Side-chain changes in a nanobody against an Oricola PilZ domain-containing protein

The target was a PilZ domain-containing protein from Oricola.

Target sequence: MDQRSATRHDARMFIKIRNGTYDQGAMVVDISRTGMGVEMHDTRNMRIGDRVEVHSEKLGFLNGQIRWVRGNRLGILFDMNSNNAAKIAGFFKYYHR

Starting nanobody, numbered sequentially along the chain: QVQLQESGGGLVQAGGSLRLSCAASGTLFSAVARGWYRQAPGKERELVAGIDRGGETLYADSVKGRFTISRDNAKNTVYLQMNSLKPEDTAVYYCAVYKLVLDGTIRLYPYWGQGTQVTVSS

Co-folded model of the target and the binder:
């Protein structure tokens, strides 16, 4: 069947990354069960080790830690807890049908 | 499999306006977002504006209020209206299409246009 139907109205890859009181819009570049890579305009306020909150319509609110910063991209390792695991599992079920 | 053609670049004085267009053709069924990037000499390519399939937009802080991304789905075309241009906006502007790839992870894979030069003189 048409793969486009899985990506129509539910392809919400624009998210918010909050680092303290500062937040910024970002685009998801990739996501695995343990973390995500994102791209944003400005990574100057994002440092390795920082605790961040991911705000996504599809993922909900997840906590994690910045593991790398490369140019305008950064990688986030998700916190390992049951609430985050459930949200991530639901996200993968939604896109991998 | 995806072809992107940018147009509308050129030379303009500071304070002026340009409208960039990006027509897409080929296989677009898995495309989930479109965007404009720019690359100035000696700098990394940076996201300027994006629009997803649902119509939500994203802008770099440096262009908010001056640039507007929009689309015409019937023509498979996205636009970048650039107003109040500054010399700092001088760059090659690239159109991008992101396709969703599902391979045990969830990834966005970019396809790029050839770029169009925007030069803003002082």
């Amino acid at each position: 069947m048409d793969q486009r139907s899985a990506t129509r109205h539910d392809a919400r890859m624009f998210i918010k990354i909050r680092n303290g009181t500062y937040d910024q819009g970002a685009m998801v570049v990739d996501i695995s069960r343990t973390g995500m890579g994102v791209e944003m305009h400005d990574t100057r306020n994002m440092r390795i080790g920082d605790r961040v909150e991911v705000h996504s319509e599809k993922l909900g609110f997840l906590n994690g830690q910045i593991r790398w910063v490369r140019g305008n991209r950064l990688g986030i390792l998700f916190d390992m807890n049951s609430n985050n695991a459930a949200k991530i599992a639901g996200f993968f079920k939604y896109y991998h049908r | 499999q995806v072809q992107l053609q940018e147009s509308g670049g050129g030379l303009v004085q500071a304070g002026g306006s340009l409208r960039l267009s990006c027509a897409a053709s080929g296989t677009l069924f898995s495309a989930v977002a479109r965007g404009w990037y720019r690359q100035a000499p000696g700098k990394e390519r940076e996201l300027v504006a994006g629009i997803d399939r649902g119509g939500e937009t994203l802008y770099a802080d440096s262009v908010k209020g001056r640039f507007t991304i929009s689309r015409d789905n019937a023509k498979n075309t996205v636009y970048l209206q650039m107003n109040s241009l500054k010399p700092e906006d001088t760059a090659v502007y690239y159109c991008a299409v992101y396709k969703l790839v599902l391979d045990g992870t969830i990834r966005l894979y970019p396809y790029w246009g050839q770029g169009t030069q925007v030069t803003v003189s002082s």

All structures and effects on binding described here came from computer predictions of the complex, not from measurements.

The first mutant, p.Arg107Ile, replaced a CDR3 arginine that lay against target Asp30. The change was predicted to be highly damaging, and the starting design remained the baseline. The model found no reliable placement for the mutant on the target. A positive side chain complements an aspartate, so isoleucine probably removed a useful attraction while putting a nonpolar group beside the charge.

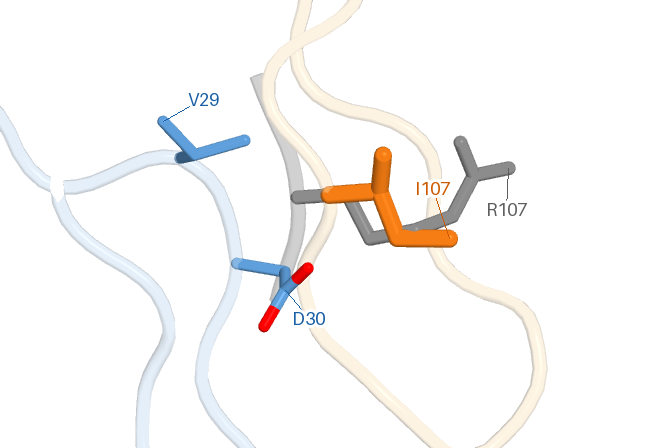
The p.Arg107Ile site with target Val29 and Asp30, showing the old side chain in gray, the new one in orange and target residues in blue. Here and below, any dashes link polar atoms that lie close in one sampled model; the description keeps to bonds found in a majority of the models.

In p.Asp103Gly, the residue changed was a CDR3 aspartate that only grazed target His96. This mutant was expected to be a stronger binder and became the baseline. Gly103 formed a backbone hydrogen bond with His96. Glycine can adopt backbone angles that other residues find difficult, which may have let the loop settle against the histidine.

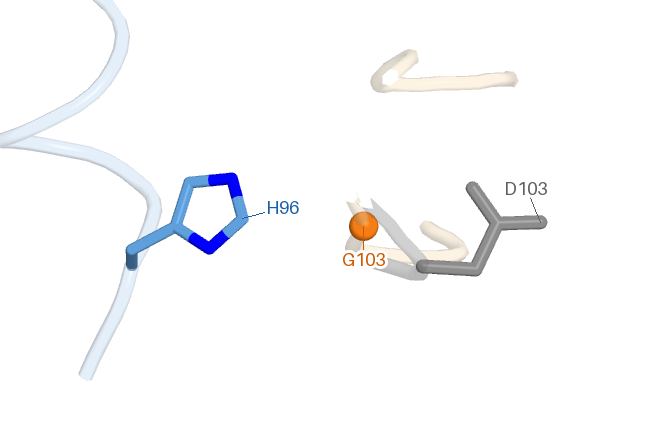
The p.Asp103Gly site with target His96.

The mutant p.Asp52Glu/p.Leu100Asn altered two loops. Asp52 in CDR2 had contacted target Ala11 and Phe14 and formed a salt bridge with target Arg12, while Leu100 in CDR3 had rested on target His9 and Tyr95. By the model, the mutant was far less likely to bind, and it was dropped. No dependable arrangement of the complex emerged. Glutamate keeps the charge but may have reached too far, and polar asparagine is a poor substitute for leucine against a ring. Either change could have been responsible.

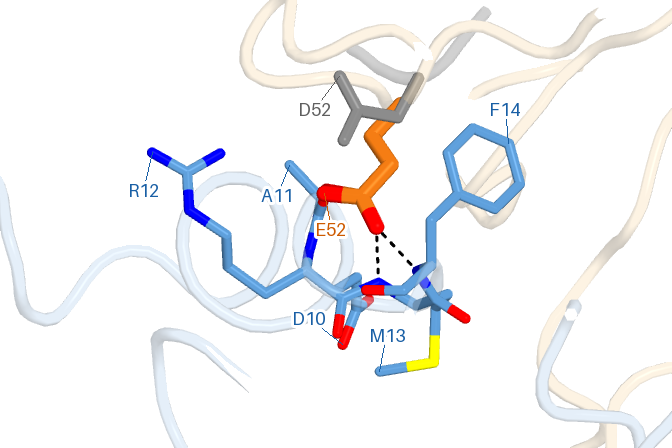
The p.Asp52Glu site with target Asp10, Ala11, Arg12, Met13 and Phe14.

With p.Gly103Ile, a branched side chain went onto the CDR3 residue whose backbone bonded to target His96. The prediction was strongly deleterious, so glycine stayed. Ile103 kept no consistent contact with the target, although binder Thr105 now met target Ser32. Since glycine had outperformed both aspartate and isoleucine, backbone freedom seemed to matter more here than side-chain surface.

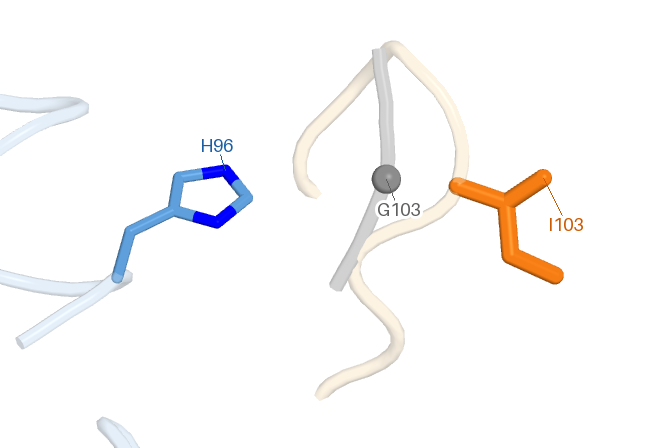
The p.Gly103Ile site with target His96.

Next, p.Ala33Val enlarged a CDR1 alanine that sat against target Phe14. This change was predicted to be beneficial and joined Gly103 in the baseline. Val33 retained the Phe14 contact and also reached target Met27. Its extra methyl groups probably filled space between these hydrophobic side chains, burying more nonpolar surface with little added bulk.

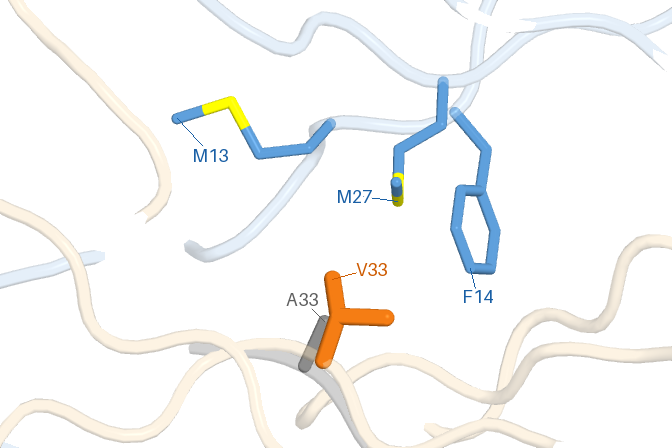
The p.Ala33Val site with target Met13, Phe14 and Met27.

Both changes in p.Phe29His/p.Val33Arg lay in CDR1, where Phe29 had brushed target Ala6 and Val33 had nestled against target Phe14 and Met27. A much weaker binder was expected, and the baseline stood. His29 had no persistent partner, Arg33 still touched Phe14 and Met27, and binder Gly54 gained a backbone hydrogen bond with target Asp10. Placing a long, charged side chain on a hydrophobic patch was a plausible cost, though the arginine was not tested alone.

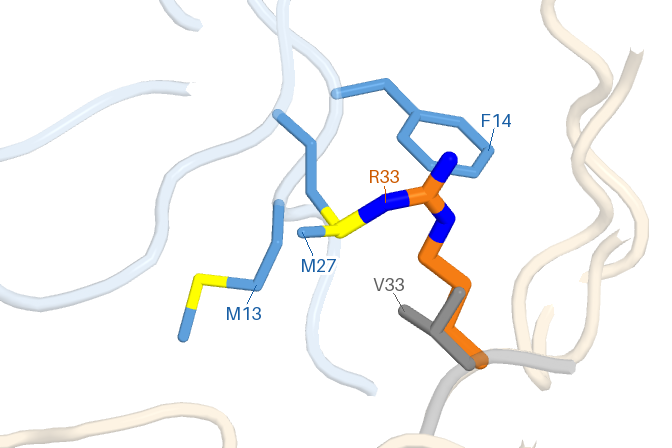
The p.Val33Arg site with target Met13, Phe14 and Met27.

The change p.Leu108Gly removed a CDR3 side chain that lay on target Met13 and Met27, at a residue whose backbone was hydrogen bonded to that of target Val29. It was predicted to be severely damaging and was not kept. The model could not position this mutant with confidence. Glycine can still make backbone bonds, so the likely losses were the hydrophobic cover over the methionines and the stiffness that held the two backbones in line.

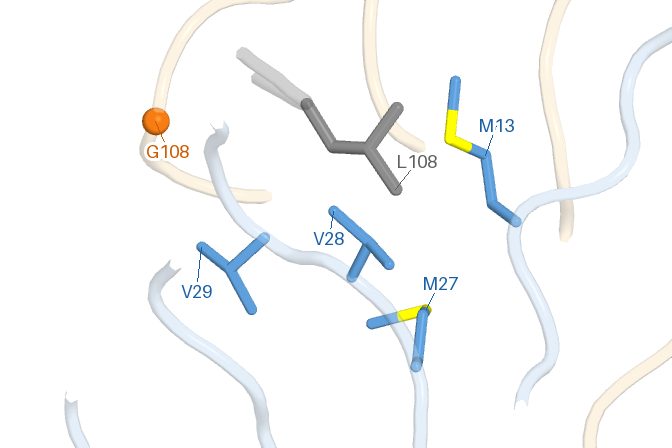
The p.Leu108Gly mutant laid onto the baseline's pose, with target Met13, Met27, Val28 and Val29.

In p.Arg53Leu/p.Gly104Gln, both original residues made only glancing contacts: CDR2 Arg53 with target Ala6, His9 and Ala11, and CDR3 Gly104 with target Ile31, Ser32 and Phe92. The pair was predicted to be neutral, leaving the baseline unchanged. Leu53 just reached Ala11, and Gln104 skimmed the same residues as the glycine. Neither position appeared to contribute much in this baseline, although opposing effects could have cancelled.

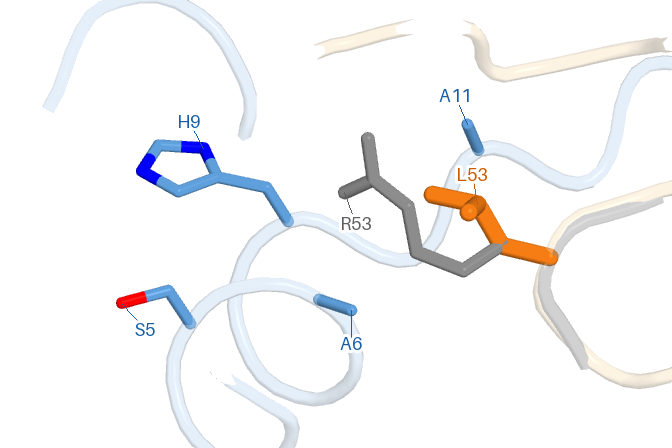
The p.Arg53Leu site with target Ser5, Ala6, His9 and Ala11.

The mutant p.Phe29Pro exchanged the CDR1 ring that lightly touched target Ala6. The model rated it about as likely to bind as the baseline, which was retained. Pro29 grazed target Thr7. Elsewhere, binder Leu100 gained contacts with target Ala6 and Met13, and binder Val101 with target Gln3. These additions brought no net benefit, a reminder that more contacts need not mean a better design.

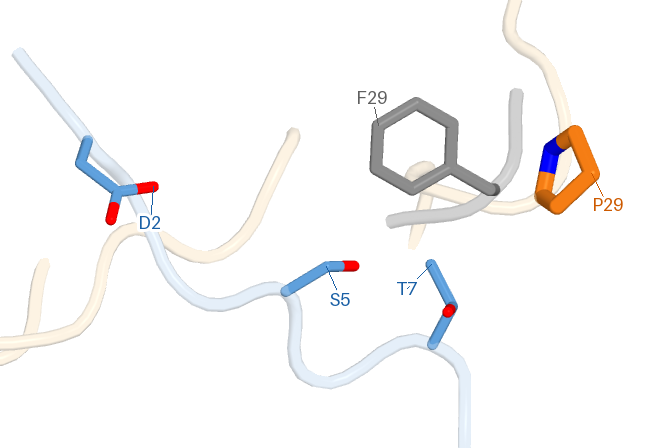
The p.Phe29Pro site with target Asp2, Ser5 and Thr7.

At the same position, p.Phe29Gln put a polar amide in place of the ring near target Ala6. This was predicted to be tolerated, without displacing the baseline. Gln29 made no lasting contact with the target. That side chains as different as phenylalanine, proline and glutamine fared alike suggested that the interface relied little on this position.

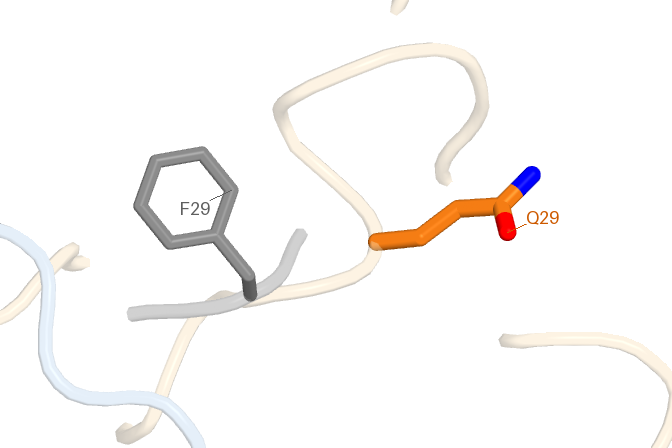
The p.Phe29Gln site, with the baseline binder laid onto the new pose and no target residue close enough to be drawn.

With p.Leu102Val, a CDR3 leucine resting on target Tyr95 was shortened. Expected binding strength was essentially unchanged, and leucine stayed. Val102 leaned on target His96 instead, binder Ile106 lost its own contact with His96, and binder Thr105 gained one with target Ser32. The loop seemed to have traded contacts of similar value along the target helix.

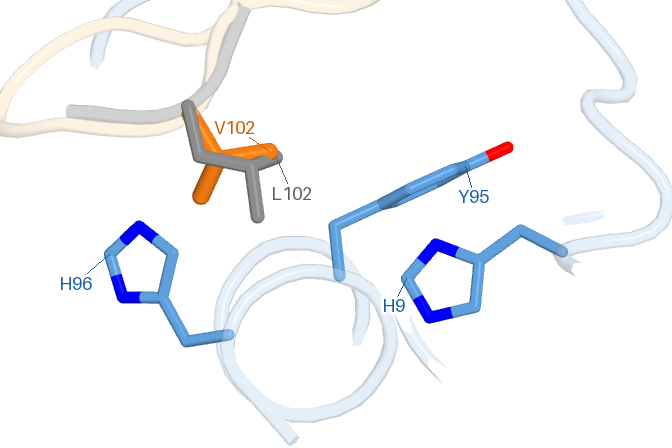
The p.Leu102Val site with target His9, Tyr95 and His96.

The change p.Glu56Arg reversed a charge in CDR2. Glu56 had formed a salt bridge with target Arg12 and touched target Phe14, but also lay near the like-charged target Glu57. The reversal was predicted to be neutral and was not adopted. Arg56 formed a salt bridge with target Asp10 while lying against the positive Arg12, and binder Asp52 now sat near the negative Asp10. On this mixed surface, each option apparently came with both attraction and repulsion.

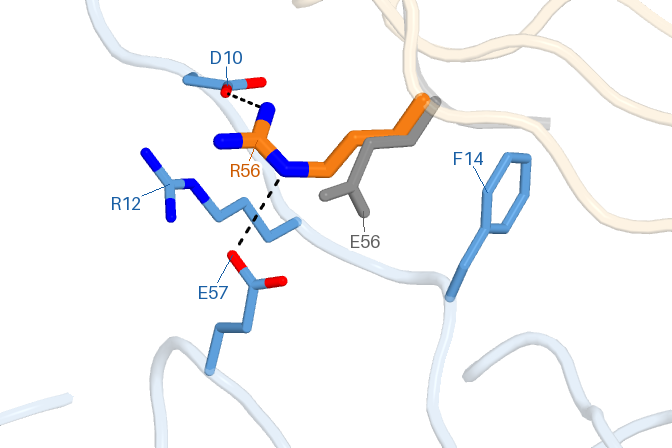
The p.Glu56Arg site with target Asp10, Arg12, Phe14 and Glu57.

The mutant p.Ala31Val/p.Leu100Ile changed CDR1 Ala31, which had no regular target contact, and CDR3 Leu100, which lay on target His9 and Tyr95. Together the changes were predicted to be advantageous, and both entered the baseline. Val31 still had no steady partner, and Ile100 kept only Tyr95. Elsewhere, binder Val32 and Val33 gained contacts with target Met13 and binder Phe29 with target Thr7, while binder Ile106 lost target His96. The benefit may have been indirect, through a better seating of CDR1, and could not be assigned to either change alone.

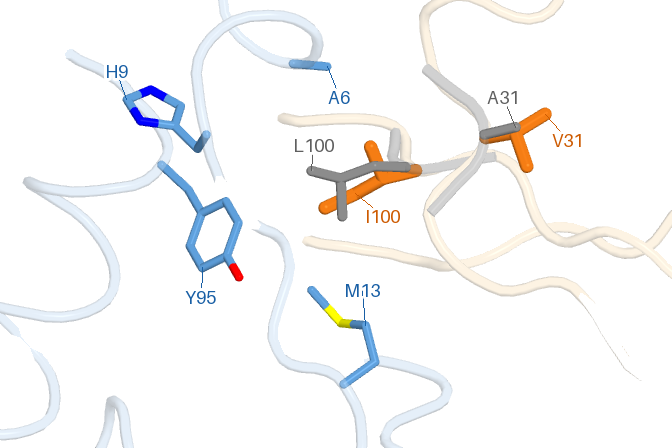
The p.Ala31Val/p.Leu100Ile sites with target Ala6, His9, Met13 and Tyr95.

In p.Gly104Asn, a side chain was added to the CDR3 glycine that skirted target Ile31, Ser32, Arg33 and Phe92. The mutant was neither more nor less likely to bind, by the model, so the baseline held. Asn104 made the same faint contacts. As with the earlier glutamine, there seemed to be room for an amide but little for it to gain.

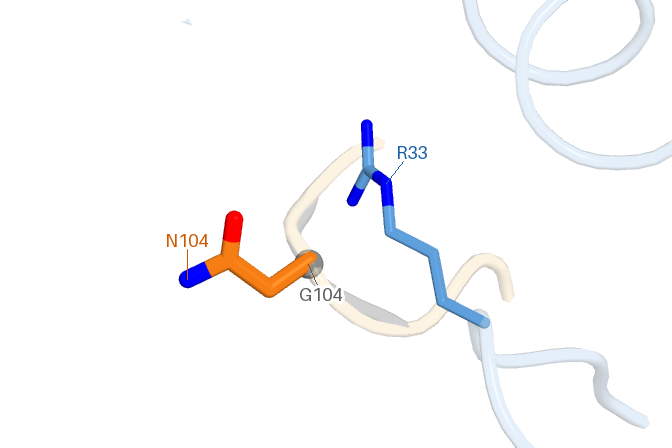
The p.Gly104Asn site with target Arg33.

The change p.Phe29Tyr added a hydroxyl to the CDR1 ring that now rested on target Thr7. Its predicted effect was neutral, and phenylalanine was kept. Tyr29 touched target Gln3 as well as Thr7, and binder Ile106 regained target His96. The lack of a gain fitted the view of position 29 as a permissive edge site.

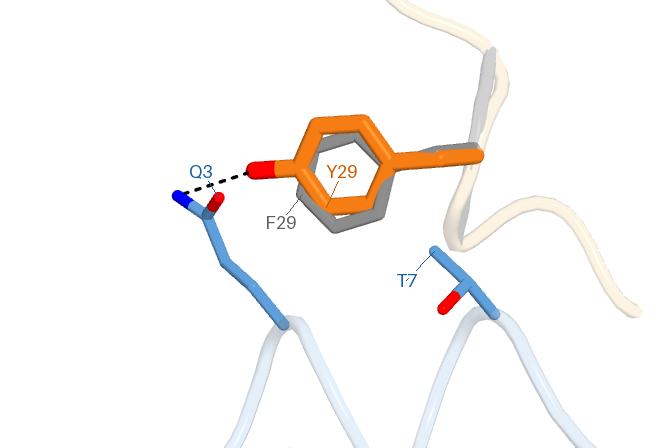
The p.Phe29Tyr site with target Gln3 and Thr7.

The mutant p.Arg53Ile/p.Thr105Ala replaced CDR2 Arg53, which in this baseline was hydrogen bonded to the backbone of target Ala6 and His9, and CDR3 Thr105, which lightly touched target Asp30, Ile31 and Ser32. It was expected to be a weaker binder and was set aside. Ile53 lay against target Asp10, and Ala105 against Ser32. The contacts of binder Phe29 with target Thr7 and binder Val32 with target Met13 disappeared, as did a hydrogen bond from binder Asp52 to the Met13 backbone. Losing the arginine's bonds may have mattered, since leucine had been tolerated before they formed, but p.Thr105Ala could also have contributed.

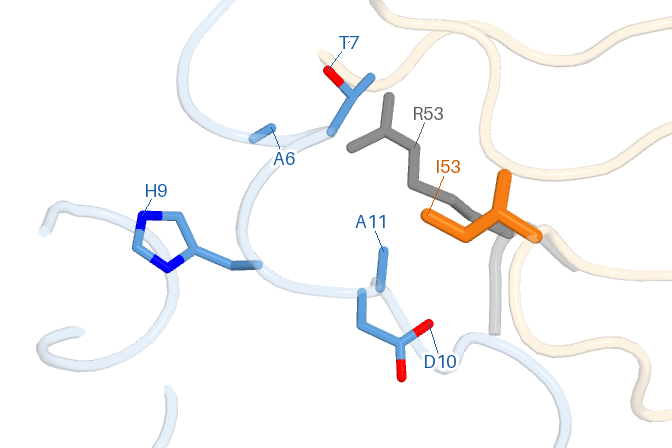
The p.Arg53Ile site with target Ala6, Thr7, His9, Asp10 and Ala11.

The best design overall was therefore p.Ala31Val/p.Ala33Val/p.Leu100Ile/p.Asp103Gly. It had a confidently modelled interface and was predicted to be far more likely to bind than the starting nanobody.

Best design: QVQLQESGGGLVQAGGSLRLSCAASGTLFSVVVRGWYRQAPGKERELVAGIDRGGETLYADSVKGRFTISRDNAKNTVYLQMNSLKPEDTAVYYCAVYKIVLGGTIRLYPYWGQGTQVTVSS

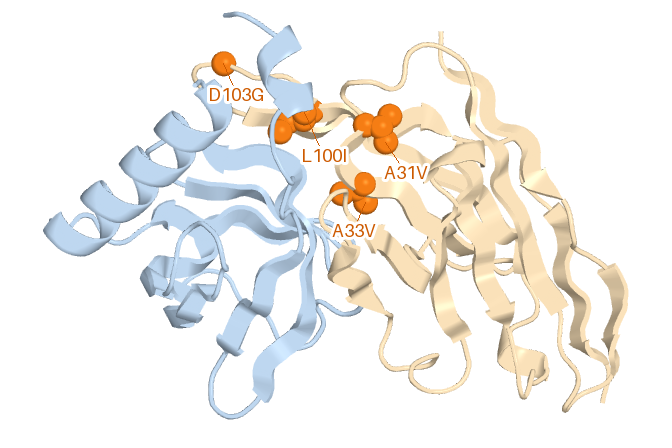
The whole final complex, with the target in pale blue, the binder in pale orange and side chains that differ from the start as orange spheres.

The predictions favored a binder that covered target Met13, Phe14 and Met27 with nonpolar side chains, notably valine at binder position 33 and leucine at 108. They also favored a CDR3 with its backbone paired to target Val29 and Ile31, arginine at 107 for a salt bridge with target Asp30, and glycine at 103 beside target His96. Aliphatic residues at 100, 102 and 106 suited the aromatic target helix around Tyr95. Polar support came from binder Asp52 and Arg53 bonding to the target backbone and framework Tyr37 bonding to target Glu39, though none was tested alone.

Binder positions 29, 56 and 104 accepted different side chains without predicted gain. The clearest things to avoid were losing the charge at 107, stripping the side chain from 108 and adding bulk at 103. Paired changes also cautioned, less firmly, against a charge at 33, a polar residue at 100, a longer acid at 52 and removing Arg53 once its hydrogen bonds had formed.